# Reading a minibinder interface on a Shewanella DUF6265 protein

The surface this binder covers is built from β-strands and their neighboring loops, mixing nonpolar side chains with polar ones. It belongs to a DUF6265 family protein from Shewanella, and the sequence may represent just one domain.

Target sequence: MKSLLLLFILLTPFSTLAKQCNSLNQLTGLMGKWQSVQAHSTLQEQWHQVSDNTFEGSNETYNDQWQHNESLRLVNMSGGIYYLAKVRQNPLPVAFKLTHCKDALAVFENHDHDFPNKIEYDFIDSQHIRVTVSGQDNQGFELKFTRVNEPHNKDE

Starting binder, 64 residues: FAIGALKITPENEEEAIEEIVNFMLALEDDLTSEEFKEKLKRVYPNATEDDVEKVVKRYEEVMQ

This is the structural model for those sequences.
């Protein structure tokens, strides 16, 4: 009689991978024009779809005397979805990988960057998004955007 | 949103300092010089101490 000694139950590690967006279709809530009005400035951000795998956008911060401009892209690539931000004065964009896309929250991260190293888009509803830009210890700034709706076409 | 990646160089110094001051003011006004310096170091953590001093000096000039 052979006794089979299966003595060791190997504890397989419990793998808890956060679900990620695999398609830009879950980010279509970005489409259109958004505004955040501050006491002495206005921030605007806009997005449009150029293909199944690419959104293009920009953001601007301005007042009567001065303007800041960034070009934006969301790209779906074999390695994931990436948020690309290019400050106009810089020669190259900075890439942030989509690491979370659930419960109306999209999180983009770059662990090689000190600030920002995280950009969060919280889709509050069809008219409101909250954008959080942060670095170490979650320090940074937060912007509340409201959708800019096209006015009635009767008057300019 | 990659404004923290803007680098001050000898070639762009005047323009870069103005851009940084104006962007920081666009986010939050009515900061003391110390509050501005602290926030500046968080948004531009790779800025040298010399560059931080130049930006703070420019902020103080603008706020007079």
């Amino acid at each position: 009689m052979k006794s089979l000694l299966l003595l060791f139950i190997l504890l397989t590690p419990f793998s808890t991978l956060a679900k990620q967006c695999n398609s830009l279709n879950q980010l279509t809530g970005l489409m259109g024009k958004w505004q955040s009005v501050q006491a002495h400035s206005t921030l605007q951000e806009q997005w449009h779809q150029v293909s199944d795998n690419t959104f293009e956008g920009s953001n601007e911060t301005y007042n009567d005397q001065w303007q800041h401009n960034e070009s934006l892209r969301l790209v779906n690539m074999s390695g994931g979805i990436y948020y690309l931000a290019k400050v106009r004065q810089n020669p190259l964009p900075v890439a942030f990988k989509l690491t979370h896309c659930k419960d109306a929250l999209a999180v983009f991260e770059n662990h090689d960057h000190d600030f920002p190293n995280k950009i969060e888009y919280d889709f509050i509803d069809s008219q409101h998004i909250r954008v959080t830009v942060s670095g170490q210890d979650n320090q940074g700034f937060e912007l509340k955007f409201t959708r800019v709706n096209e006015p009635h076409n009767k008057d300019e | 949103f990659a404004i923290g990646a803007l680098k001050i160089t000898p070639e762009n110094e005047e323009e870069a300092i103005e851009e940084i001051v104006n962007f920081m003011l666009a986010l939050e006004d009515d900061l003391t010089s110390e509050e501005f310096k602290e926030k500046l170091k968080r948004v531009y953590p790779n800025a040298t101490e010399d560059d931080v001093e130049k930006v703070v000096k420019r902020y103080e000039e603008v706020m007079q």

All structures and binding effects here are computed estimates, untested by experiment. Every mutation is in the binder, and each variant is compared with the current lead, initially the starting design.

## 1. Phe1Leu+Glu19Leu

Q: What happens with leucine at position 1, in the N-terminal loop, and position 19, in the first helix?

A: The variant ranks worse. Phe1 sits in a hydrophobic pocket, where the smaller leucine misses target Val131, Phe141 and Phe145. Leu19 cannot make glutamate's hydrogen bonds to target Trp66, His68 and Gln89. Either loss could be responsible.

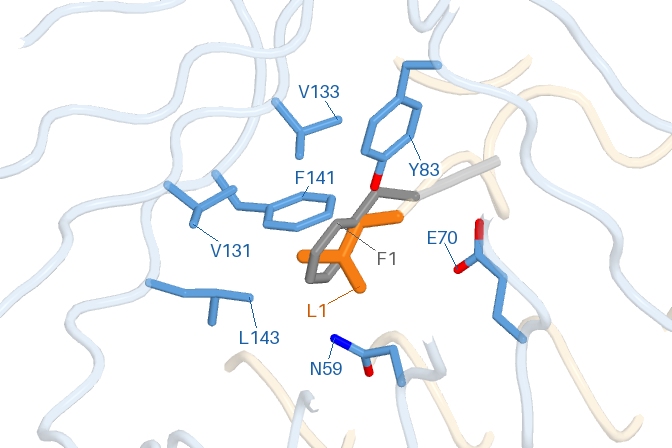
Phe1Leu near target Val131, Val133 and Phe141, with the old side chain gray, the new one orange and target residues blue. Here and below, any dashes link polar atoms that lie close in one sampled model; a bond that most other predictions lack is treated as absent in the text.

## 2. Phe1Glu+Asn22Asp

Q: How do acidic residues fare at position 1 and at 22, in the first helix?

A: The predicted effect is negative, with no reliable placement of the binder. Phe1 had occupied the pocket and Asn22 had touched target Trp66. Burying charge among nonpolar groups is a plausible cost.

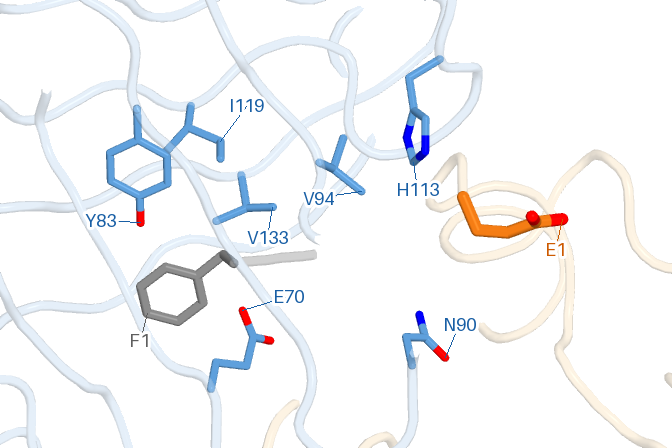
Phe1Glu, overlaid on the earlier pose, near target Glu70, Tyr83 and Val133.

## 3. Ala2Leu

Q: What does a larger nonpolar side chain do at loop position 2?

A: It brings a predicted gain. Leucine keeps alanine's backbone hydrogen bond to target Glu70 and its contact with Val94, while also reaching target Ala85, Val87 and Phe96. Covering more nonpolar surface probably helps. This variant becomes the current lead.

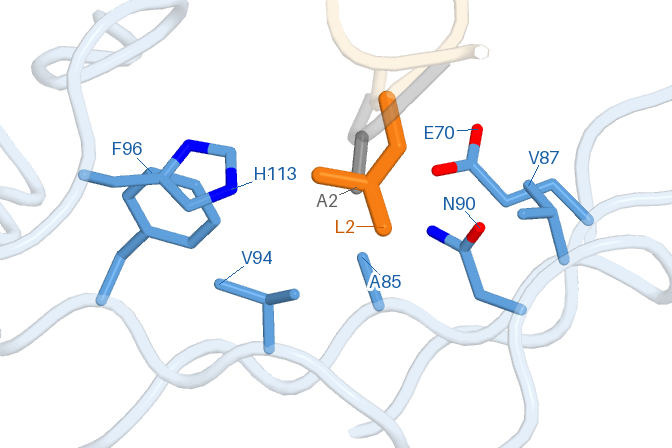
Ala2Leu beside target Ala85, Val87, Val94 and Phe96.

## 4. Leu25Ser+Asp29Trp

Q: What about serine late in the first helix and tryptophan in the following loop?

A: Predicted affinity is much lower. Both original residues only graze the target loop around His40. Ser25 loses touch, while Trp29 rests against that histidine and hydrogen-bonds to it. Elsewhere, binder Leu27 loses target Leu143, but the contacts do not clearly explain so large a drop.

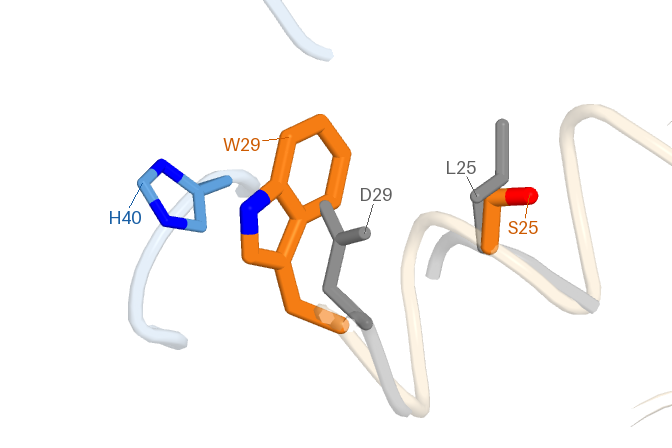
Leu25Ser+Asp29Trp by target His40, with the old binder overlaid on the new pose.

## 5. Phe1Met

Q: How does flexible methionine compare with the ring at position 1?

A: It is predicted to impair binding. Methionine gains target Asn59 and Phe141 but misses Leu43, Val131 and Phe145, and its backbone bonds to target Tyr83 instead of Glu70. In this background, it seems to fill the pocket less well.

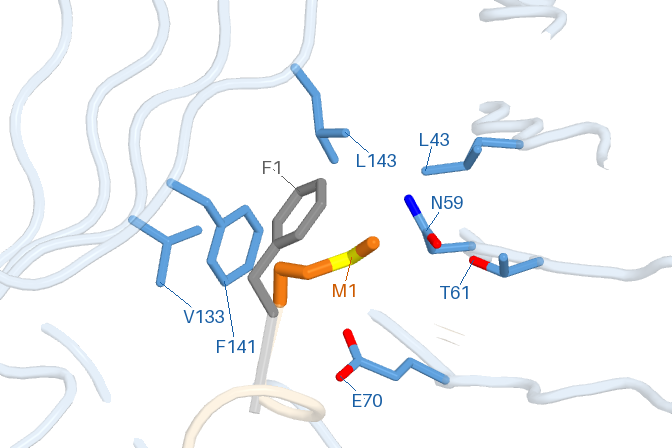
Phe1Met among target Leu43, Asn59, Val133 and Phe141.

## 6. Gly4Ser+Asn22Val

Q: What follows from serine in the N-terminal loop and valine in the first helix?

A: The pair ranks better. Gly4 only brushes target Phe115, whereas Ser4 contacts it and Phe141. Val22 gives up a hydrogen bond to target Asn63 but adds contact with Thr61 and Tyr62. Either could help, and both enter the current lead.

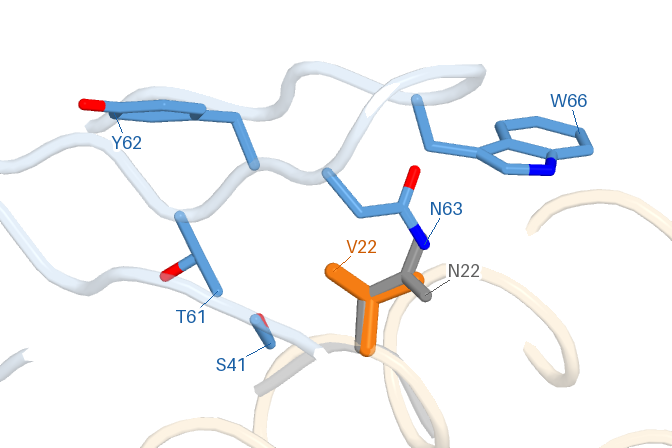
Asn22Val near target Thr61, Tyr62, Asn63 and Trp66.

## 7. Glu19Ile+Leu25Lys

Q: What if the first helix trades an acid for isoleucine and a leucine for lysine?

A: A large predicted loss follows, and the binder's position becomes uncertain. Isoleucine cannot reproduce Glu19's hydrogen bond to target Gln89, and lysine puts charge where Leu25 met target His40. Their effects cannot be separated.

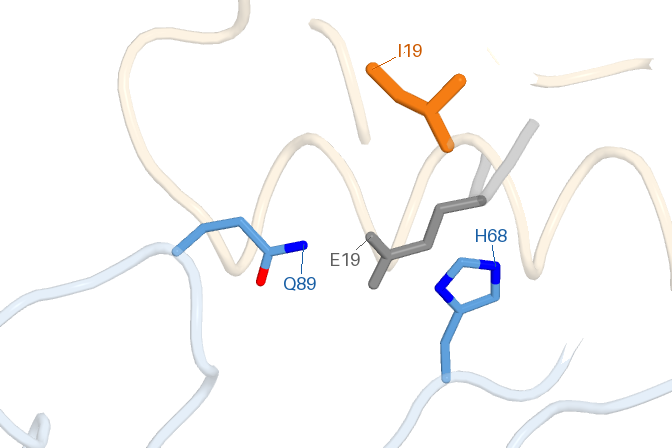
Glu19Ile, overlaid on the earlier pose, beside target His68 and Gln89.

## 8. Phe1Met+Leu2Ala

Q: How does methionine at position 1 fare with alanine next door?

A: The combination is predicted to improve binding. Met1 retains Phe1's contacts with target Val131, Val133, Leu143 and Phe145, adding Leu43 and a backbone hydrogen bond to Tyr83. Ala2 covers less than leucine but keeps target Phe96 and gains Pro116.

A smaller neighbor may let methionine settle in, although positions 4 and 22 have also changed since variant 5. Both mutations carry forward.

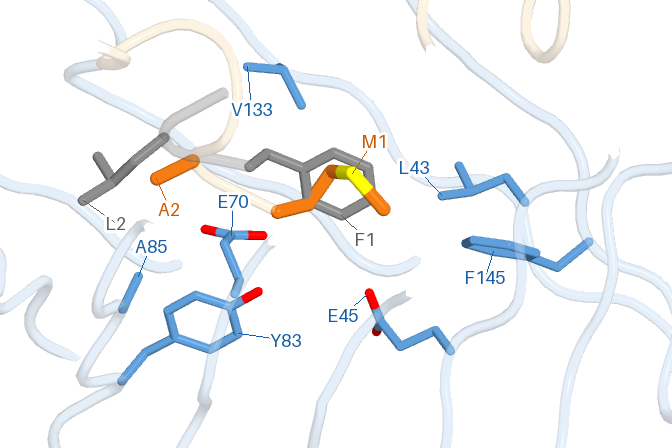
Phe1Met+Leu2Ala near target Leu43, Tyr83, Val133 and Phe145.

## 9. Ser4Leu+Leu6Tyr+Lys7Phe

Q: What do bulky, largely nonpolar residues do along the N-terminal loop?

A: The variant ranks far worse. The binder shifts, losing the contacts of position 4 with target Phe115, position 6 with Val87 and Gln89, and position 7 with Asn90. Binder Met1 also loses much of its pocket, suggesting that the altered loop no longer fits.

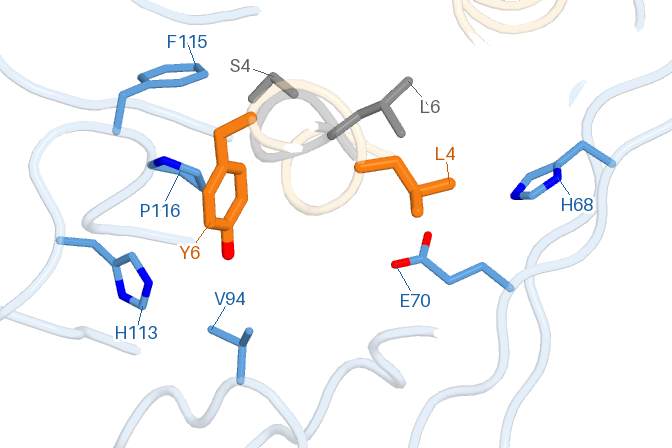
Ser4Leu and Leu6Tyr near target Glu70 and Phe115, with the old binder overlaid on the new pose.

## 10. Lys7Ser+Glu19Phe+Asn46Gln

Q: How does an aromatic residue at 19 fare alongside two polar loop substitutions?

A: The predicted effect is strongly negative, and no dependable pose emerges. Phenylalanine cannot replace Glu19's salt bridge to target Arg88 or its hydrogen bonds to Gln67 and Gln89. Lys7's contact with target Asn90 and Asn46's bond to target Asp114 may matter too.

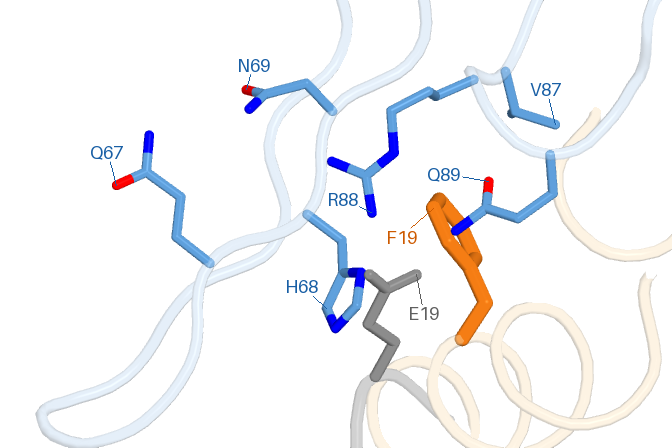
Glu19Phe near target Gln67, Arg88 and Gln89.

## 11. Ala2Tyr+Ile3Asn+Ala5Gln

Q: What happens when these small or nonpolar loop residues gain polar side chains?

A: Predicted affinity falls sharply, leaving the binding mode unresolved. In the current lead, the backbone at 2 and 3 bonds to target Glu70, and at 5 to target Asn90. The new side chains may disturb that close approach.

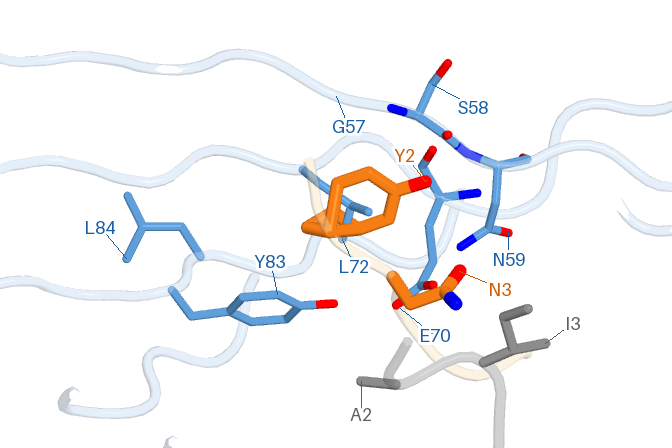
Ala2Tyr+Ile3Asn, overlaid on the earlier pose, near target Asn59, Glu70 and Tyr83.

## 12. Val22Asn

Q: What does restoring asparagine at 22 do by itself?

A: It causes a large predicted loss. Val22 touches target Thr61 and Asn63, with a backbone hydrogen bond to Ser41; Asn22 meets only Trp66. Binder Met1 also loses target Val131 and Phe145. This isolated change suggests that compact, nonpolar valine helps seat the whole binder.

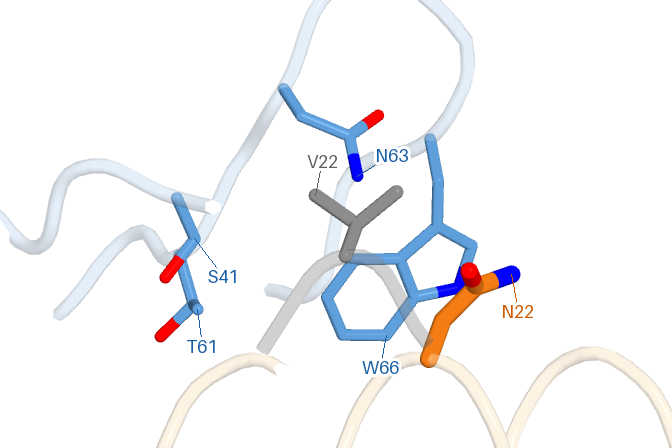
Val22Asn among target Ser41, Thr61, Asn63 and Trp66.

## 13. Ala5Ser+Val22Asn

Q: What if serine at loop position 5 accompanies that asparagine?

A: This pair ranks far worse. Asn22 again meets only target Trp66, and Ser5 lacks alanine's backbone bond to target Asn90. Since Val22Asn alone is costly, serine's own effect is unclear.

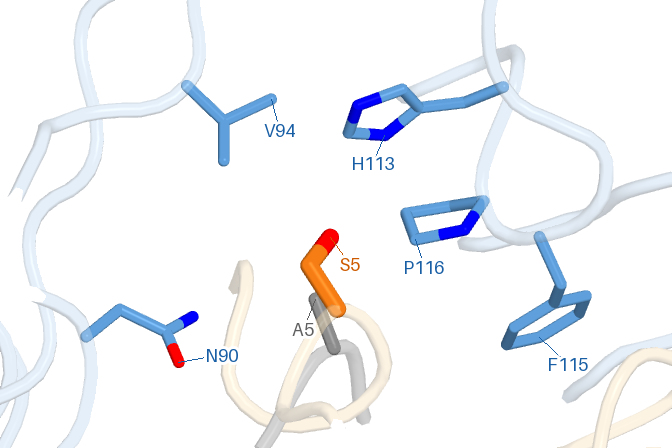
Ala5Ser near target Asn90, Val94 and His113.

## 14. Ala16Ser+Val22Asn

Q: And if the serine goes at 16, in the first helix?

A: The variant is predicted to impair binding severely, and its placement is unreliable. Ala16 had only skimmed target Gln89, so losing valine's fit against target Thr61 and Asn63 may be explanation enough.

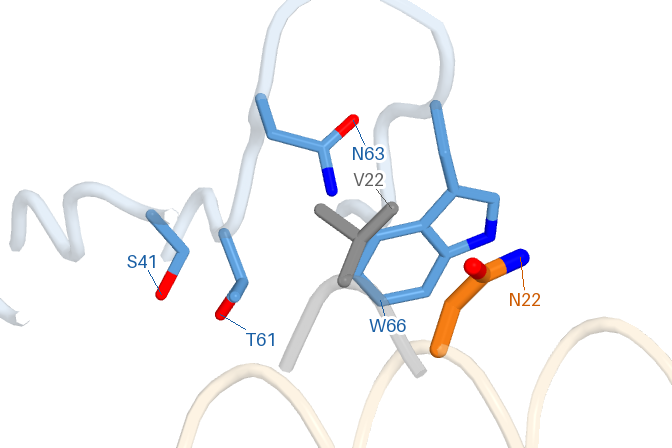
Val22Asn near target Ser41, Thr61 and Asn63.

## 15. Met1Val+Val43Ile

Q: What comes of shortening residue 1 and lengthening binder residue 43, in the second helix?

A: Predicted affinity is far lower. Val1 keeps its backbone bonds, but of methionine's nonpolar partners only target Leu143 remains. Ile43 touches target Phe141 as valine did, making an underfilled pocket the likelier cause.

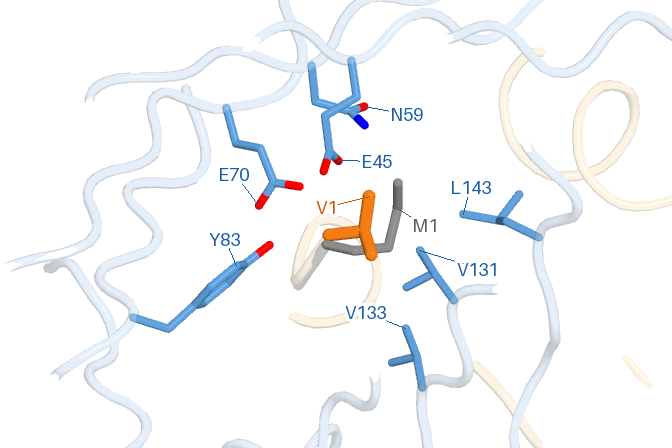
Met1Val near target Val131, Val133 and Leu143.

## 16. Glu19Leu+Asp29Asn

Q: How does the binder respond when these two acids become neutral?

A: The result is a large predicted loss, without a trustworthy pose. Leucine cannot pair with target Arg88 as Glu19 does. Asparagine may also weaken Asp29's hydrogen bonds to target His40 and the backbone of Ala39 and His40.

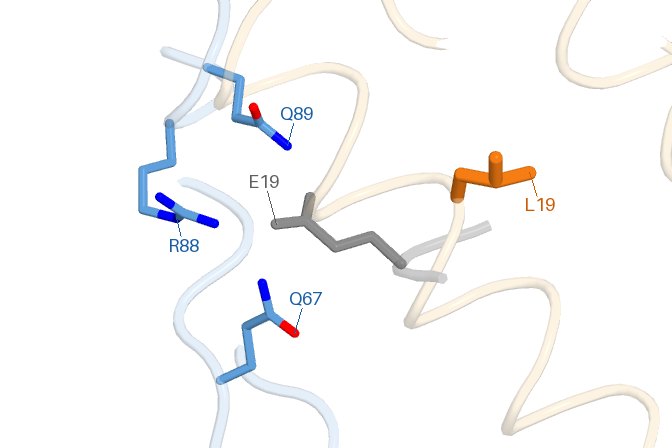
Glu19Leu, overlaid on the earlier pose, beside target Gln67, Arg88 and Gln89.

## 17. Val22Asn+Leu25Met

Q: What happens with asparagine at 22 and methionine one helical turn away?

A: The design ranks much worse. The pose shifts, and Asn22 again trades valine's contacts for target Trp66. Met25, like leucine, scarcely reaches target His40 and offers no evident compensation.

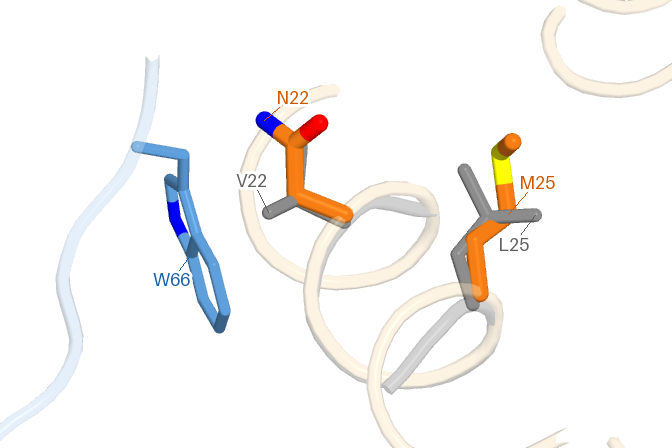
Val22Asn+Leu25Met with target Trp66, the old binder overlaid on the new pose.

## 18. Ser4Gly+Ala5Ser+Ala47Leu

Q: What if the N-terminal loop takes glycine and serine, and loop position 47 takes leucine?

A: The predicted effect is positive. With Val22 present, Ser5 keeps the backbone bond to target Asn90 and adds a side-chain hydrogen bond. Gly4 eases away from target Phe115, and neither residue at 47 steadily touches the target. The added bond may help, but no mutation is isolated. All three are kept.

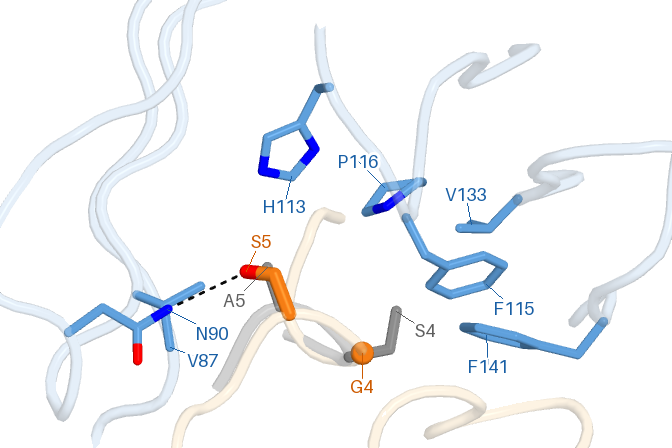
Ser4Gly and Ala5Ser near target Asn90 and Phe115.

## What this target wants

Variant 18 is the overall best. It ranks far better than the start, has a confidently modeled interface, and carries Phe1Met+Ala5Ser+Asn22Val+Ala47Leu.

Final binder: MAIGSLKITPENEEEAIEEIVVFMLALEDDLTSEEFKEKLKRVYPNLTEDDVEKVVKRYEEVMQ

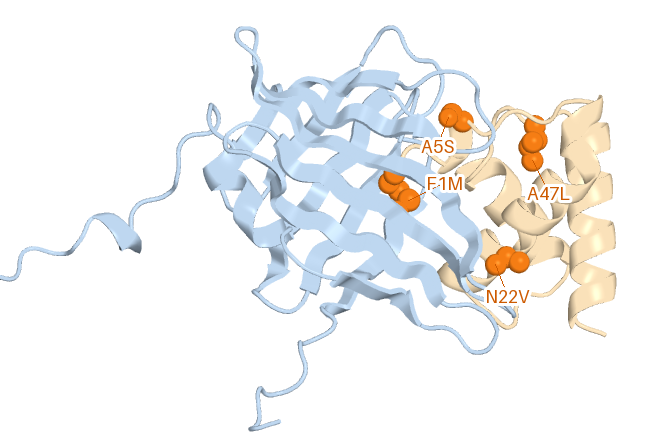
The final complex, with the target pale blue, the binder pale orange and side chains that differ from the start as orange spheres.

The predictions favor a large nonpolar residue at binder position 1, reaching target Val131, Val133, Leu143 and Phe145. Positions 1 and 2 appear coupled: phenylalanine works with leucine, methionine with alanine. The loop's backbone should stay close to target Glu70, Tyr83 and Asn90, with small residues at 4 and 5.

In the first helix, the models favor valine at 22, near target Asn63, and glutamate at 19, facing target Arg88 and Gln89. Binder Phe23 and Leu27 cover target Phe141, though neither was varied, and binder Asp29 bonds to the target's His40 loop.

The clearest change to avoid is asparagine in place of Val22. Shorter or charged residues at 1, bulk along positions 4 to 7, nonpolar residues at 19 and replacing Asp29 also look unfavorable, though each was tried only alongside other mutations.